Researcher: The target is a bacterial spore germination immunoglobulin-like domain-containing protein from Sandaracinus amylolyticus: MRGRTLLIAITCALTAAACGTTPTEMHAEGTQRVPAAKAEIDVEMEGTHRDVDVQVSDLPEPQSLGEDFSRYGVWMIPSGGAPQFVGFLRYQSDIEYGELETRAPLDPVEIVVTAERGEIGTEPSDVVVLRRRID

The starting antibody Fv, with heavy (HC) and light (LC) chains each numbered sequentially, is: VH: QVQLQESGAEVMKPGASVKISCKATGYDQMYDYMEWVKQRPGHGLEWIGEINTNTGRPYYNEKFKGKATFTADTSSNTAYMQLSSLTSEDSAVYYCARTDEDPAYWGQGTTLTVSS VL: DIELTQSPATLSVTPGDSVSLSCRASQSTKSKLHWYQQKSHESPRLLIKYVSKLTSGIPSRFSGSGSGTDFTLSINSVETEDFGMYFCQQLHGIISTFGGGTKLEIK

The two are predicted to dock like this:
Amino acid sequence: MRGRTLLIAITCALTAAACGTTPTEMHAEGTQRVPAAKAEIDVEMEGTHRDVDVQVSDLPEPQSLGEDFSRYGVWMIPSGGAPQFVGFLRYQSDIEYGELETRAPLDPVEIVVTAERGEIGTEPSDVVVLRRRID
Amino acid sequence: QVQLQESGAEVMKPGASVKISCKATGYDQMYDYMEWVKQRPGHGLEWIGEINTNTGRPYYNEKFKGKATFTADTSSNTAYMQLSSLTSEDSAVYYCARTDEDPAYWGQGTTLTVSS
Amino acid sequence: DIELTQSPATLSVTPGDSVSLSCRASQSTKSKLHWYQQKSHESPRLLIKYVSKLTSGIPSRFSGSGSGTDFTLSINSVETEDFGMYFCQQLHGIISTFGGGTKLEIK
Repeated sequence: MRGRTLLIAITCALTAAACGTTPTEMHAEGTQRVPAAKAEIDVEMEGTHRDVDVQVSDLPEPQSLGEDFSRYGVWMIPSGGAPQFVGFLRYQSDIEYGELETRAPLDPVEIVVTAERGEIGTEPSDVVVLRRRID
Repeated sequence: QVQLQESGAEVMKPGASVKISCKATGYDQMYDYMEWVKQRPGHGLEWIGEINTNTGRPYYNEKFKGKATFTADTSSNTAYMQLSSLTSEDSAVYYCARTDEDPAYWGQGTTLTVSS
Repeated sequence: DIELTQSPATLSVTPGDSVSLSCRASQSTKSKLHWYQQKSHESPRLLIKYVSKLTSGIPSRFSGSGSGTDFTLSINSVETEDFGMYFCQQLHGIISTFGGGTKLEIK
């Protein structure tokens, strides 16, 4: 029984690129700028892409991090590549919660959440809320 | 005042295409995303998809791929949905919406009638 | 896609009755479930967000409960203004879905 269960898990892990129908829960803690923030990042393999759900709790209003901040931006940074803006968190100040569901490539990227000013630029701001690599 | 104002009712022939507009007025966050929803009598609400207006990236419910096409014009704060190859099954009320916000925002609805 | 099944399809009641409307999901919604009211010829109105959070301006006779895949909208002492359609919506994942609706009508 136990050896067969372990063999099934090992076999799935050895073929892991094709086995990804079960969502993977990942976690991240806030930086020193936003130490209370906590993230759950759910990753689900969908054939040619990954579905990613970035959920951030205990997230203060952006204005608390600087008067010009109005939104939280989400970026994906491929290894050795340029940051790519994926969207703003859909932020609910009454429960201090922000969320974005998006798609990611199958290649490894780093998820970075930042406080953002006005119009979004080509680079994330220097006010990082959290970051987490997804492989 | 945050509002979603849709374009007026449309009467179309089968095989045609139609483009429905949704103009957002209010705070800037109102323009970050736009969803589209179909409602036929007796069929309830069907989520068609959404567009990220900042990146131009659409996401479609699989049922509506090839039927619906989303675009956005951030300079006018207007999102668009084009429906192609119209049939009588496309006769419905179409809403633009922001359903993942509090409060949720809905356009007034655009009635599309497809008849020969 | 997560399918939502609402039951009953129609619920006929007398004002003053208390009612419960069911929404069942084909898989977990991670508590990302909203309830809407829609009256004839109007756009939907958000009642409840995230299973149980009553939105601003909605009477306290409305409440939501549930977890996992089973969710309930409750109306304590139905008033004449409450008759209409009720929809659940799930927002887990990129593709959102709605339930088929429950019509609340006067007996």

How does it sit?

Modeller: Every structure and outcome here is computed, and none is measured. Residues without HC or LC belong to the target. The Fv lies mostly across strands. HC Asp32 pairs with Arg71, and HC Glu50 and Asp100 with Arg90, while HC Tyr33 and Asn52 hydrogen-bond to the target's backbone. LC lysines meet acidic residues, including Asp53, Asp94, Glu99 and Glu101. This is our initial parent sequence.

Researcher: With HC D32N, Y33T, E50H and N54D, would binding get stronger?

Modeller: No, it is predicted to weaken greatly, with no reliable placement. The acids paired with Arg71 and Arg90 disappear, along with the tyrosine bonded to Phe88's backbone. Any of these could matter.

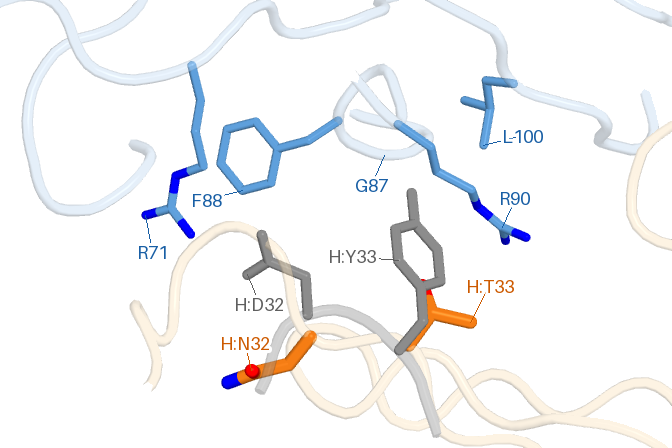
HC Y33T and D32N, overlaid on the parent pose near Arg71, Phe88 and Arg90, with old side chains gray, new ones orange and target residues blue. In every panel, a dashed line is a polar contact in that particular model; some don't hold up in repeat predictions, and the text doesn't count them.

Researcher: Do HC Q29T and Y33N push affinity up or down?

Modeller: Far down in the prediction, and the pose is uncertain. HC Gln29 bonded to Ser70's backbone, and HC Tyr33 lay against Arg90 and Leu100. The shorter replacements may not reach.

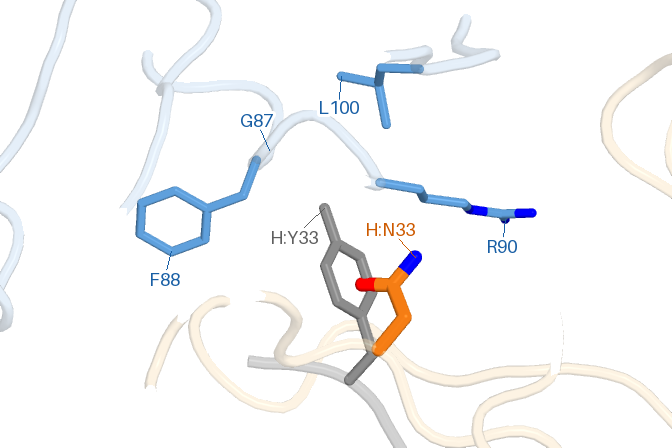
HC Y33N with Phe88, Arg90 and Leu100.

Researcher: With LC Y50S and K53Y, is the binder less sticky?

Modeller: Yes, much less, as modelled. The edits remove a ring hydrogen-bonded to Gln92 and a lysine paired with Asp94. No dependable pose shows what replaces them.

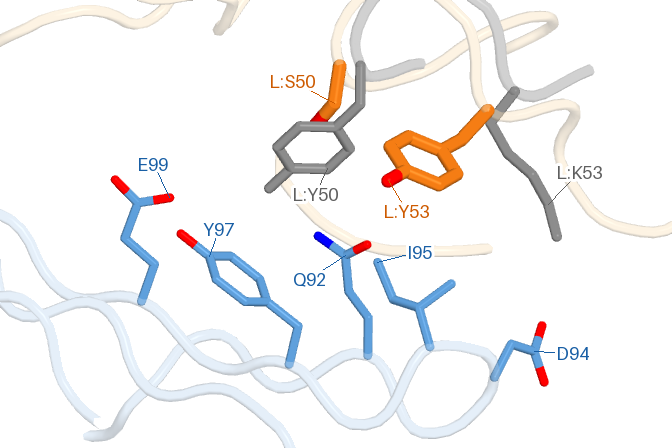
LC Y50S and K53Y with Gln92, Asp94 and Ile95.

Researcher: Would HC E50K, T55L and Y59W with LC Y50K strengthen binding?

Modeller: No, predicted binding falls sharply, and placement is unresolved. HC Lys50 puts positive charge where an acid met Arg90, which plausibly repels. Residues touching Phe85, Thr102 and Gln92 also change.

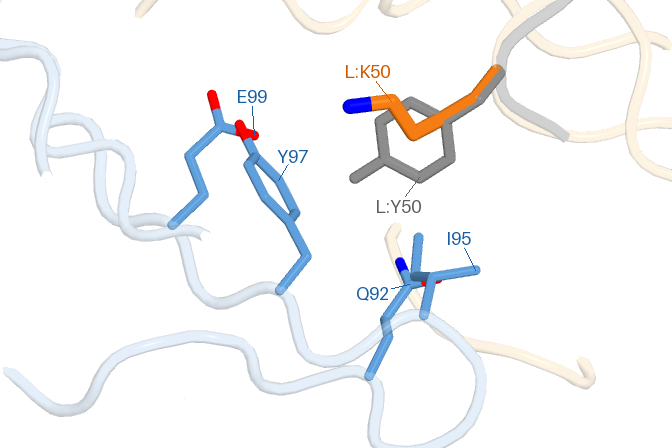
LC Y50K, overlaid on the parent pose near Gln92, Tyr97 and Glu99.

Researcher: Which way do HC N52T and LC Y50I move affinity?

Modeller: Steeply down, by prediction, without a trustworthy pose. The original residues hydrogen-bonded to Val86's backbone and Gln92, respectively. Threonine is shorter than asparagine, and isoleucine has no hydroxyl.

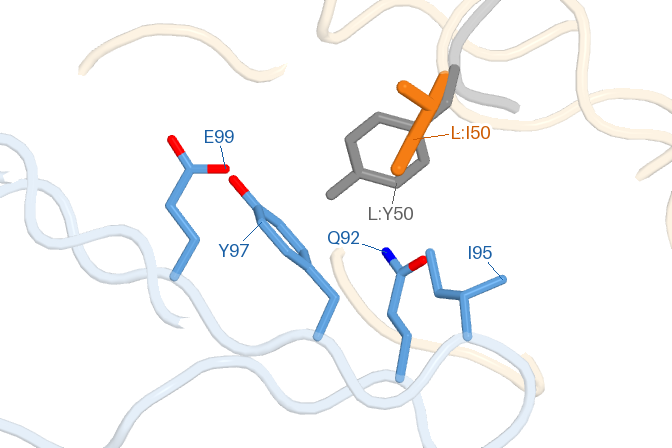
LC Y50I with Gln92, Ile95 and Tyr97.

Researcher: Do HC E101P and LC L54R make it less sticky?

Modeller: No, it is predicted to be much stickier, and this becomes the parent sequence. Neither position holds the target before or after, so the effect seems indirect. Proline may stiffen the loop, and both edits make the binder less negative near acidic target residues. HC Asp100 gains a bond to Gln92, LC Tyr50 gains one to Glu99, and HC Asp102 no longer crowds Asp94.

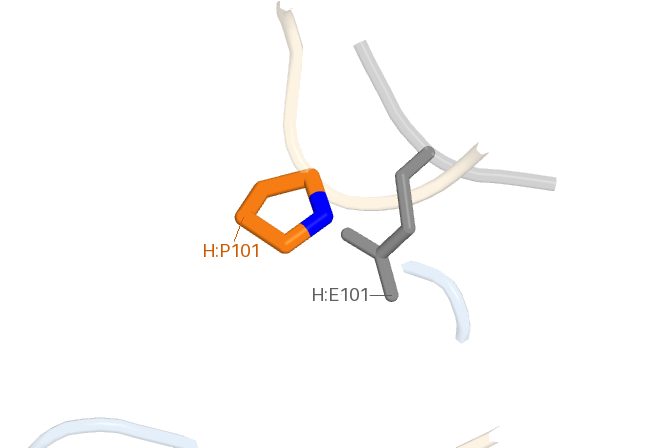
HC E101P, with the old binder overlaid on the new pose and no target residue close enough to draw.

Researcher: Would HC D102H and LC I94F give stronger binding?

Modeller: No, it is expected to weaken. LC Phe94 adds contact with Asp51 and a backbone bond to Glu101. However, HC position 102 loses its light touch on Gln92, HC Asp100 its Gln92 bond, and LC Lys53 its Asp94 pairing.

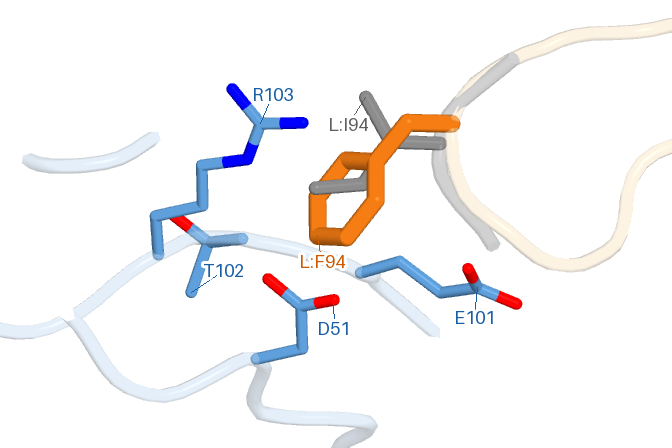
LC I94F with Asp51, Glu101, Thr102 and Arg103.

Researcher: Up or down with HC D32Y, E50D and N54Y plus LC I94V?

Modeller: Far down, as computed, and the pose moves. HC Tyr32 cannot pair with Arg71, and HC Asp50 seems too short for Arg90. HC Tyr54 meets Phe85 instead of Phe88, and LC Val94 loses Glu101.

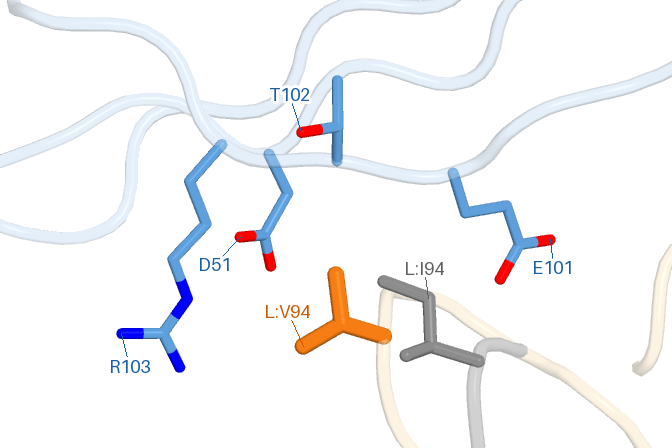
LC I94V with Glu101, Thr102 and Arg103.

Researcher: Is it less sticky with HC Y33F, Y59F and D102V plus LC I94V?

Modeller: Yes, far less in the model. HC Phe33 still rests against Arg90 but lacks the hydroxyl to bond with Phe88's backbone, and HC Asp32 lets go of Arg71. The other edited positions keep some contact, so those losses are the likelier causes.

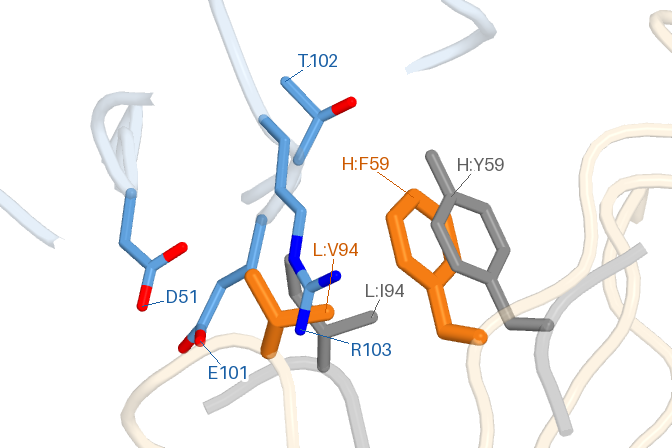
LC I94V and HC Y59F with Asp51, Thr102 and Arg103.

Researcher: Would HC M30D with LC K32Y, K53H and G93H tighten binding?

Modeller: No, the prediction is much weaker, with no credible placement. LC Lys32 paired with Asp53, Glu99 and Glu101, which neutral tyrosine cannot do. Residues contacting Arg71, Asp94 and Glu101 change too, so the cause isn't isolated.

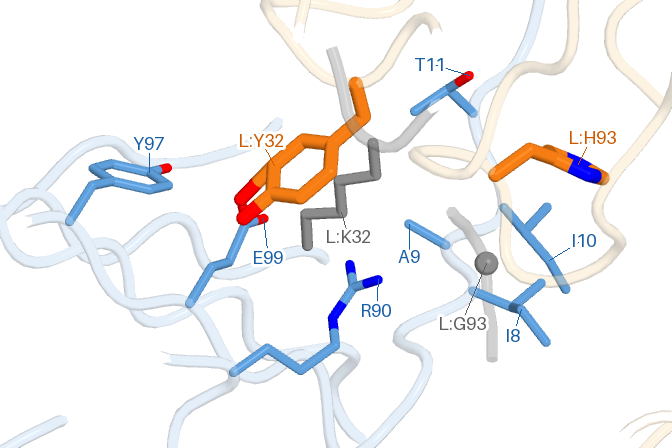
LC K32Y and G93H with Ile8, Ile10, Arg90, Tyr97 and Glu99.

Researcher: Do LC S31N, K32R, G93N and I94F raise or lower affinity?

Modeller: They raise predicted affinity, and this becomes the parent sequence. LC Arg32 keeps the same acidic partners, LC Asn93 keeps the backbone bond to Glu101, and LC Asn31 stays clear. LC Phe94 again adds Asp51 and a bond to Glu101, while HC Asp100 pairs with Arg90. The ring may help, though it also appeared in a weaker design.

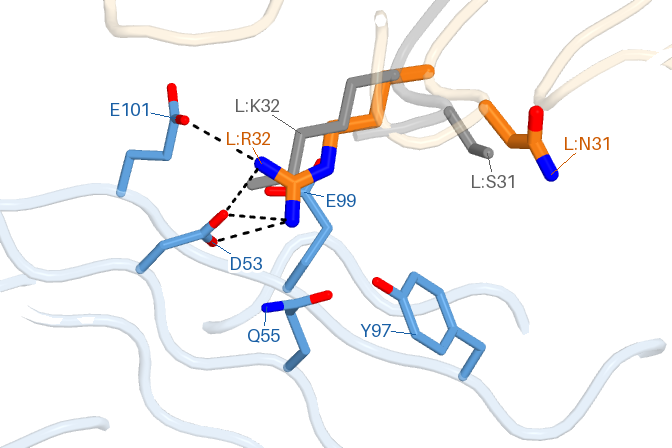
LC K32R and S31N with Asp53, Glu99 and Glu101.

Researcher: Does stickiness drop with HC D32I and LC Y50S, N93Q and F94Y?

Modeller: Yes, heavily in the prediction, and the pose is unclear. Isoleucine cannot form a salt bridge with Arg71, and serine lacks the ring that covered Gln92, Ile95, Tyr97 and Glu99. The milder edits beside Glu101 can't be judged separately.

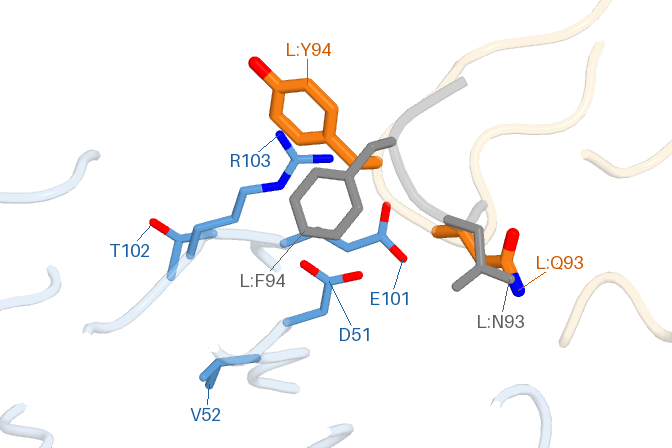
LC F94Y and N93Q, overlaid on the parent pose near Asp51, Glu101 and Arg103.

Researcher: With HC Q29A, Y31L and A104E plus LC K53Y, would binding strengthen?

Modeller: Yes, it is predicted to, and this becomes the parent sequence. LC Tyr53 trades the Asp94 salt bridge for nonpolar contact with Ile95. The edited HC positions stay off the target, but HC Asp102 gains bonds to Ser93 and HC Met30 reaches Gly118. K53Y is evidently tolerable here, which points toward Y50S in their earlier pairing.

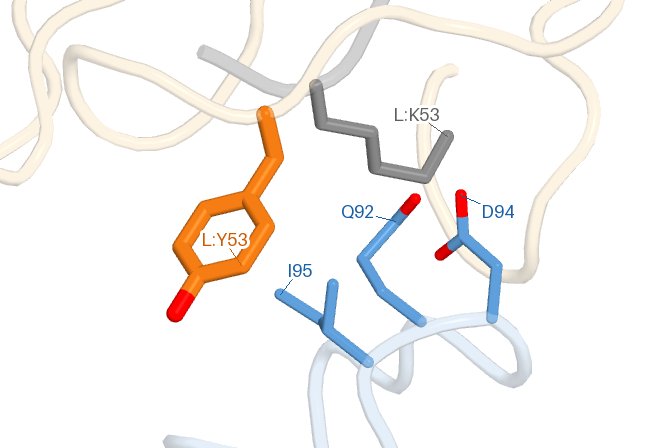
LC K53Y with Gln92, Asp94 and Ile95.

Researcher: Where does affinity go with HC D28N, T53P and D102H plus LC R32K?

Modeller: Far down, as modelled. HC Asn28 loses a salt bridge to Arg71, and HC His102 only grazes Tyr91, where aspartate bonded to Tyr91 and Ser93. HC Pro53 is out of contact and LC Lys32 keeps its partners, so the lost acids seem likelier causes.

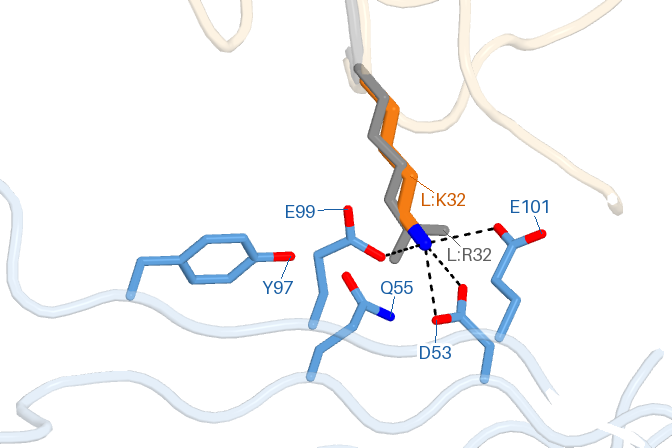
LC R32K with Asp53, Glu99 and Glu101.

Researcher: Do HC Y59H and LC Y50R, R54Q and L91P reduce stickiness?

Modeller: Yes, a large drop is predicted. LC Arg50 pairs with Glu99, but LC Pro91 leaves Arg90, and HC Tyr33 and Asn54 lose interactions with Phe88. HC His59 and LC Gln54 remain peripheral. The new salt bridge apparently cannot compensate.

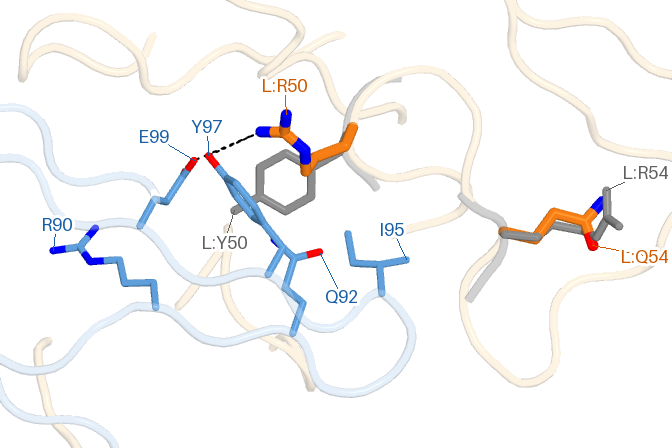
LC Y50R and R54Q with Ile95, Tyr97 and Glu99.

Researcher: Would HC Y33W, N54F and T55P with LC Y50N bind more strongly?

Modeller: No, computed binding is much weaker. HC Trp33 and Phe54 both lose Phe88, HC Pro55 is out of contact, and HC Asn52's bond to Val86 disappears. LC Asn50 bonds to Gln92 but gives up Ile95, Tyr97 and Glu99.

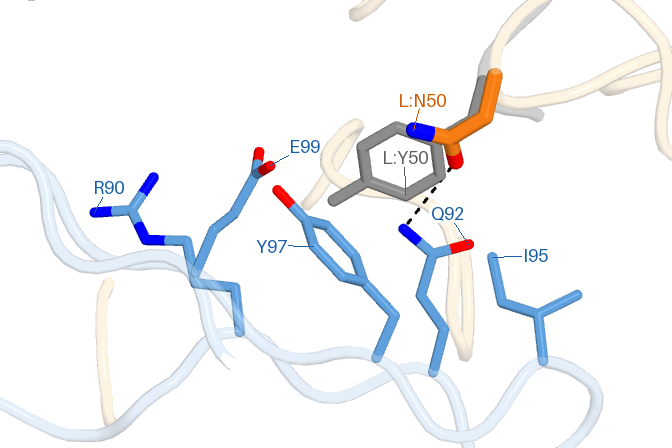
LC Y50N with Gln92, Ile95, Tyr97 and Glu99.

Researcher: Which design is best overall, and what does this target want?

Modeller: The best carries HC Q29A, Y31L, E101P and A104E with LC S31N, K32R, K53Y, L54R, G93N and I94F. It is predicted to bind far better than the start, with a confidently modelled interface: VH: QVQLQESGAEVMKPGASVKISCKATGYDAMLDYMEWVKQRPGHGLEWIGEINTNTGRPYYNEKFKGKATFTADTSSNTAYMQLSSLTSEDSAVYYCARTDPDPEYWGQGTTLTVSS VL: DIELTQSPATLSVTPGDSVSLSCRASQSTKNRLHWYQQKSHESPRLLIKYVSYRTSGIPSRFSGSGSGTDFTLSINSVETEDFGMYFCQQLHNFISTFGGGTKLEIK

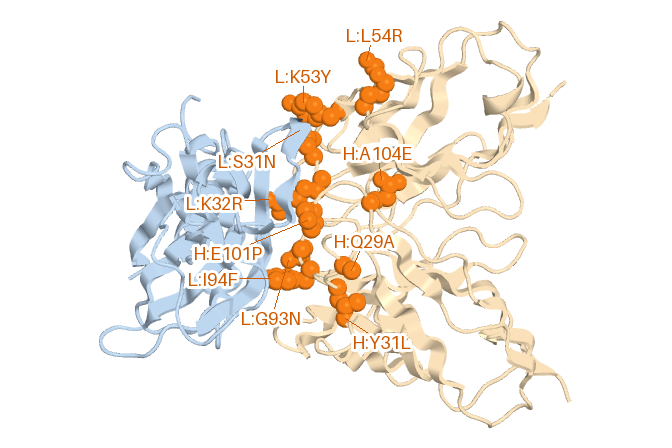
The final complex, with the target pale blue, the binder pale orange and changed side chains as orange spheres.

Modeller: The predictions favor matching each charged patch. Arg71 takes aspartates at HC 28 and 32, Arg90 takes glutamate at HC 50, and the Asp53, Glu99 and Glu101 cluster takes a positive side chain at LC 32. HC Tyr33, Asn52 and Asp102 hydrogen-bond to the target's backbone. Rings suit LC 50 and 53 beside Ile95, and LC 94 beside Thr102. HC Pro101 and LC Arg54 appear useful together.

The predictions argue against neutralizing those charges, shortening HC Glu50, or replacing HC Tyr33 or LC Tyr50. Every design that replaces either tyrosine fares far worse, although edits always come in groups, so each position's role remains an inference.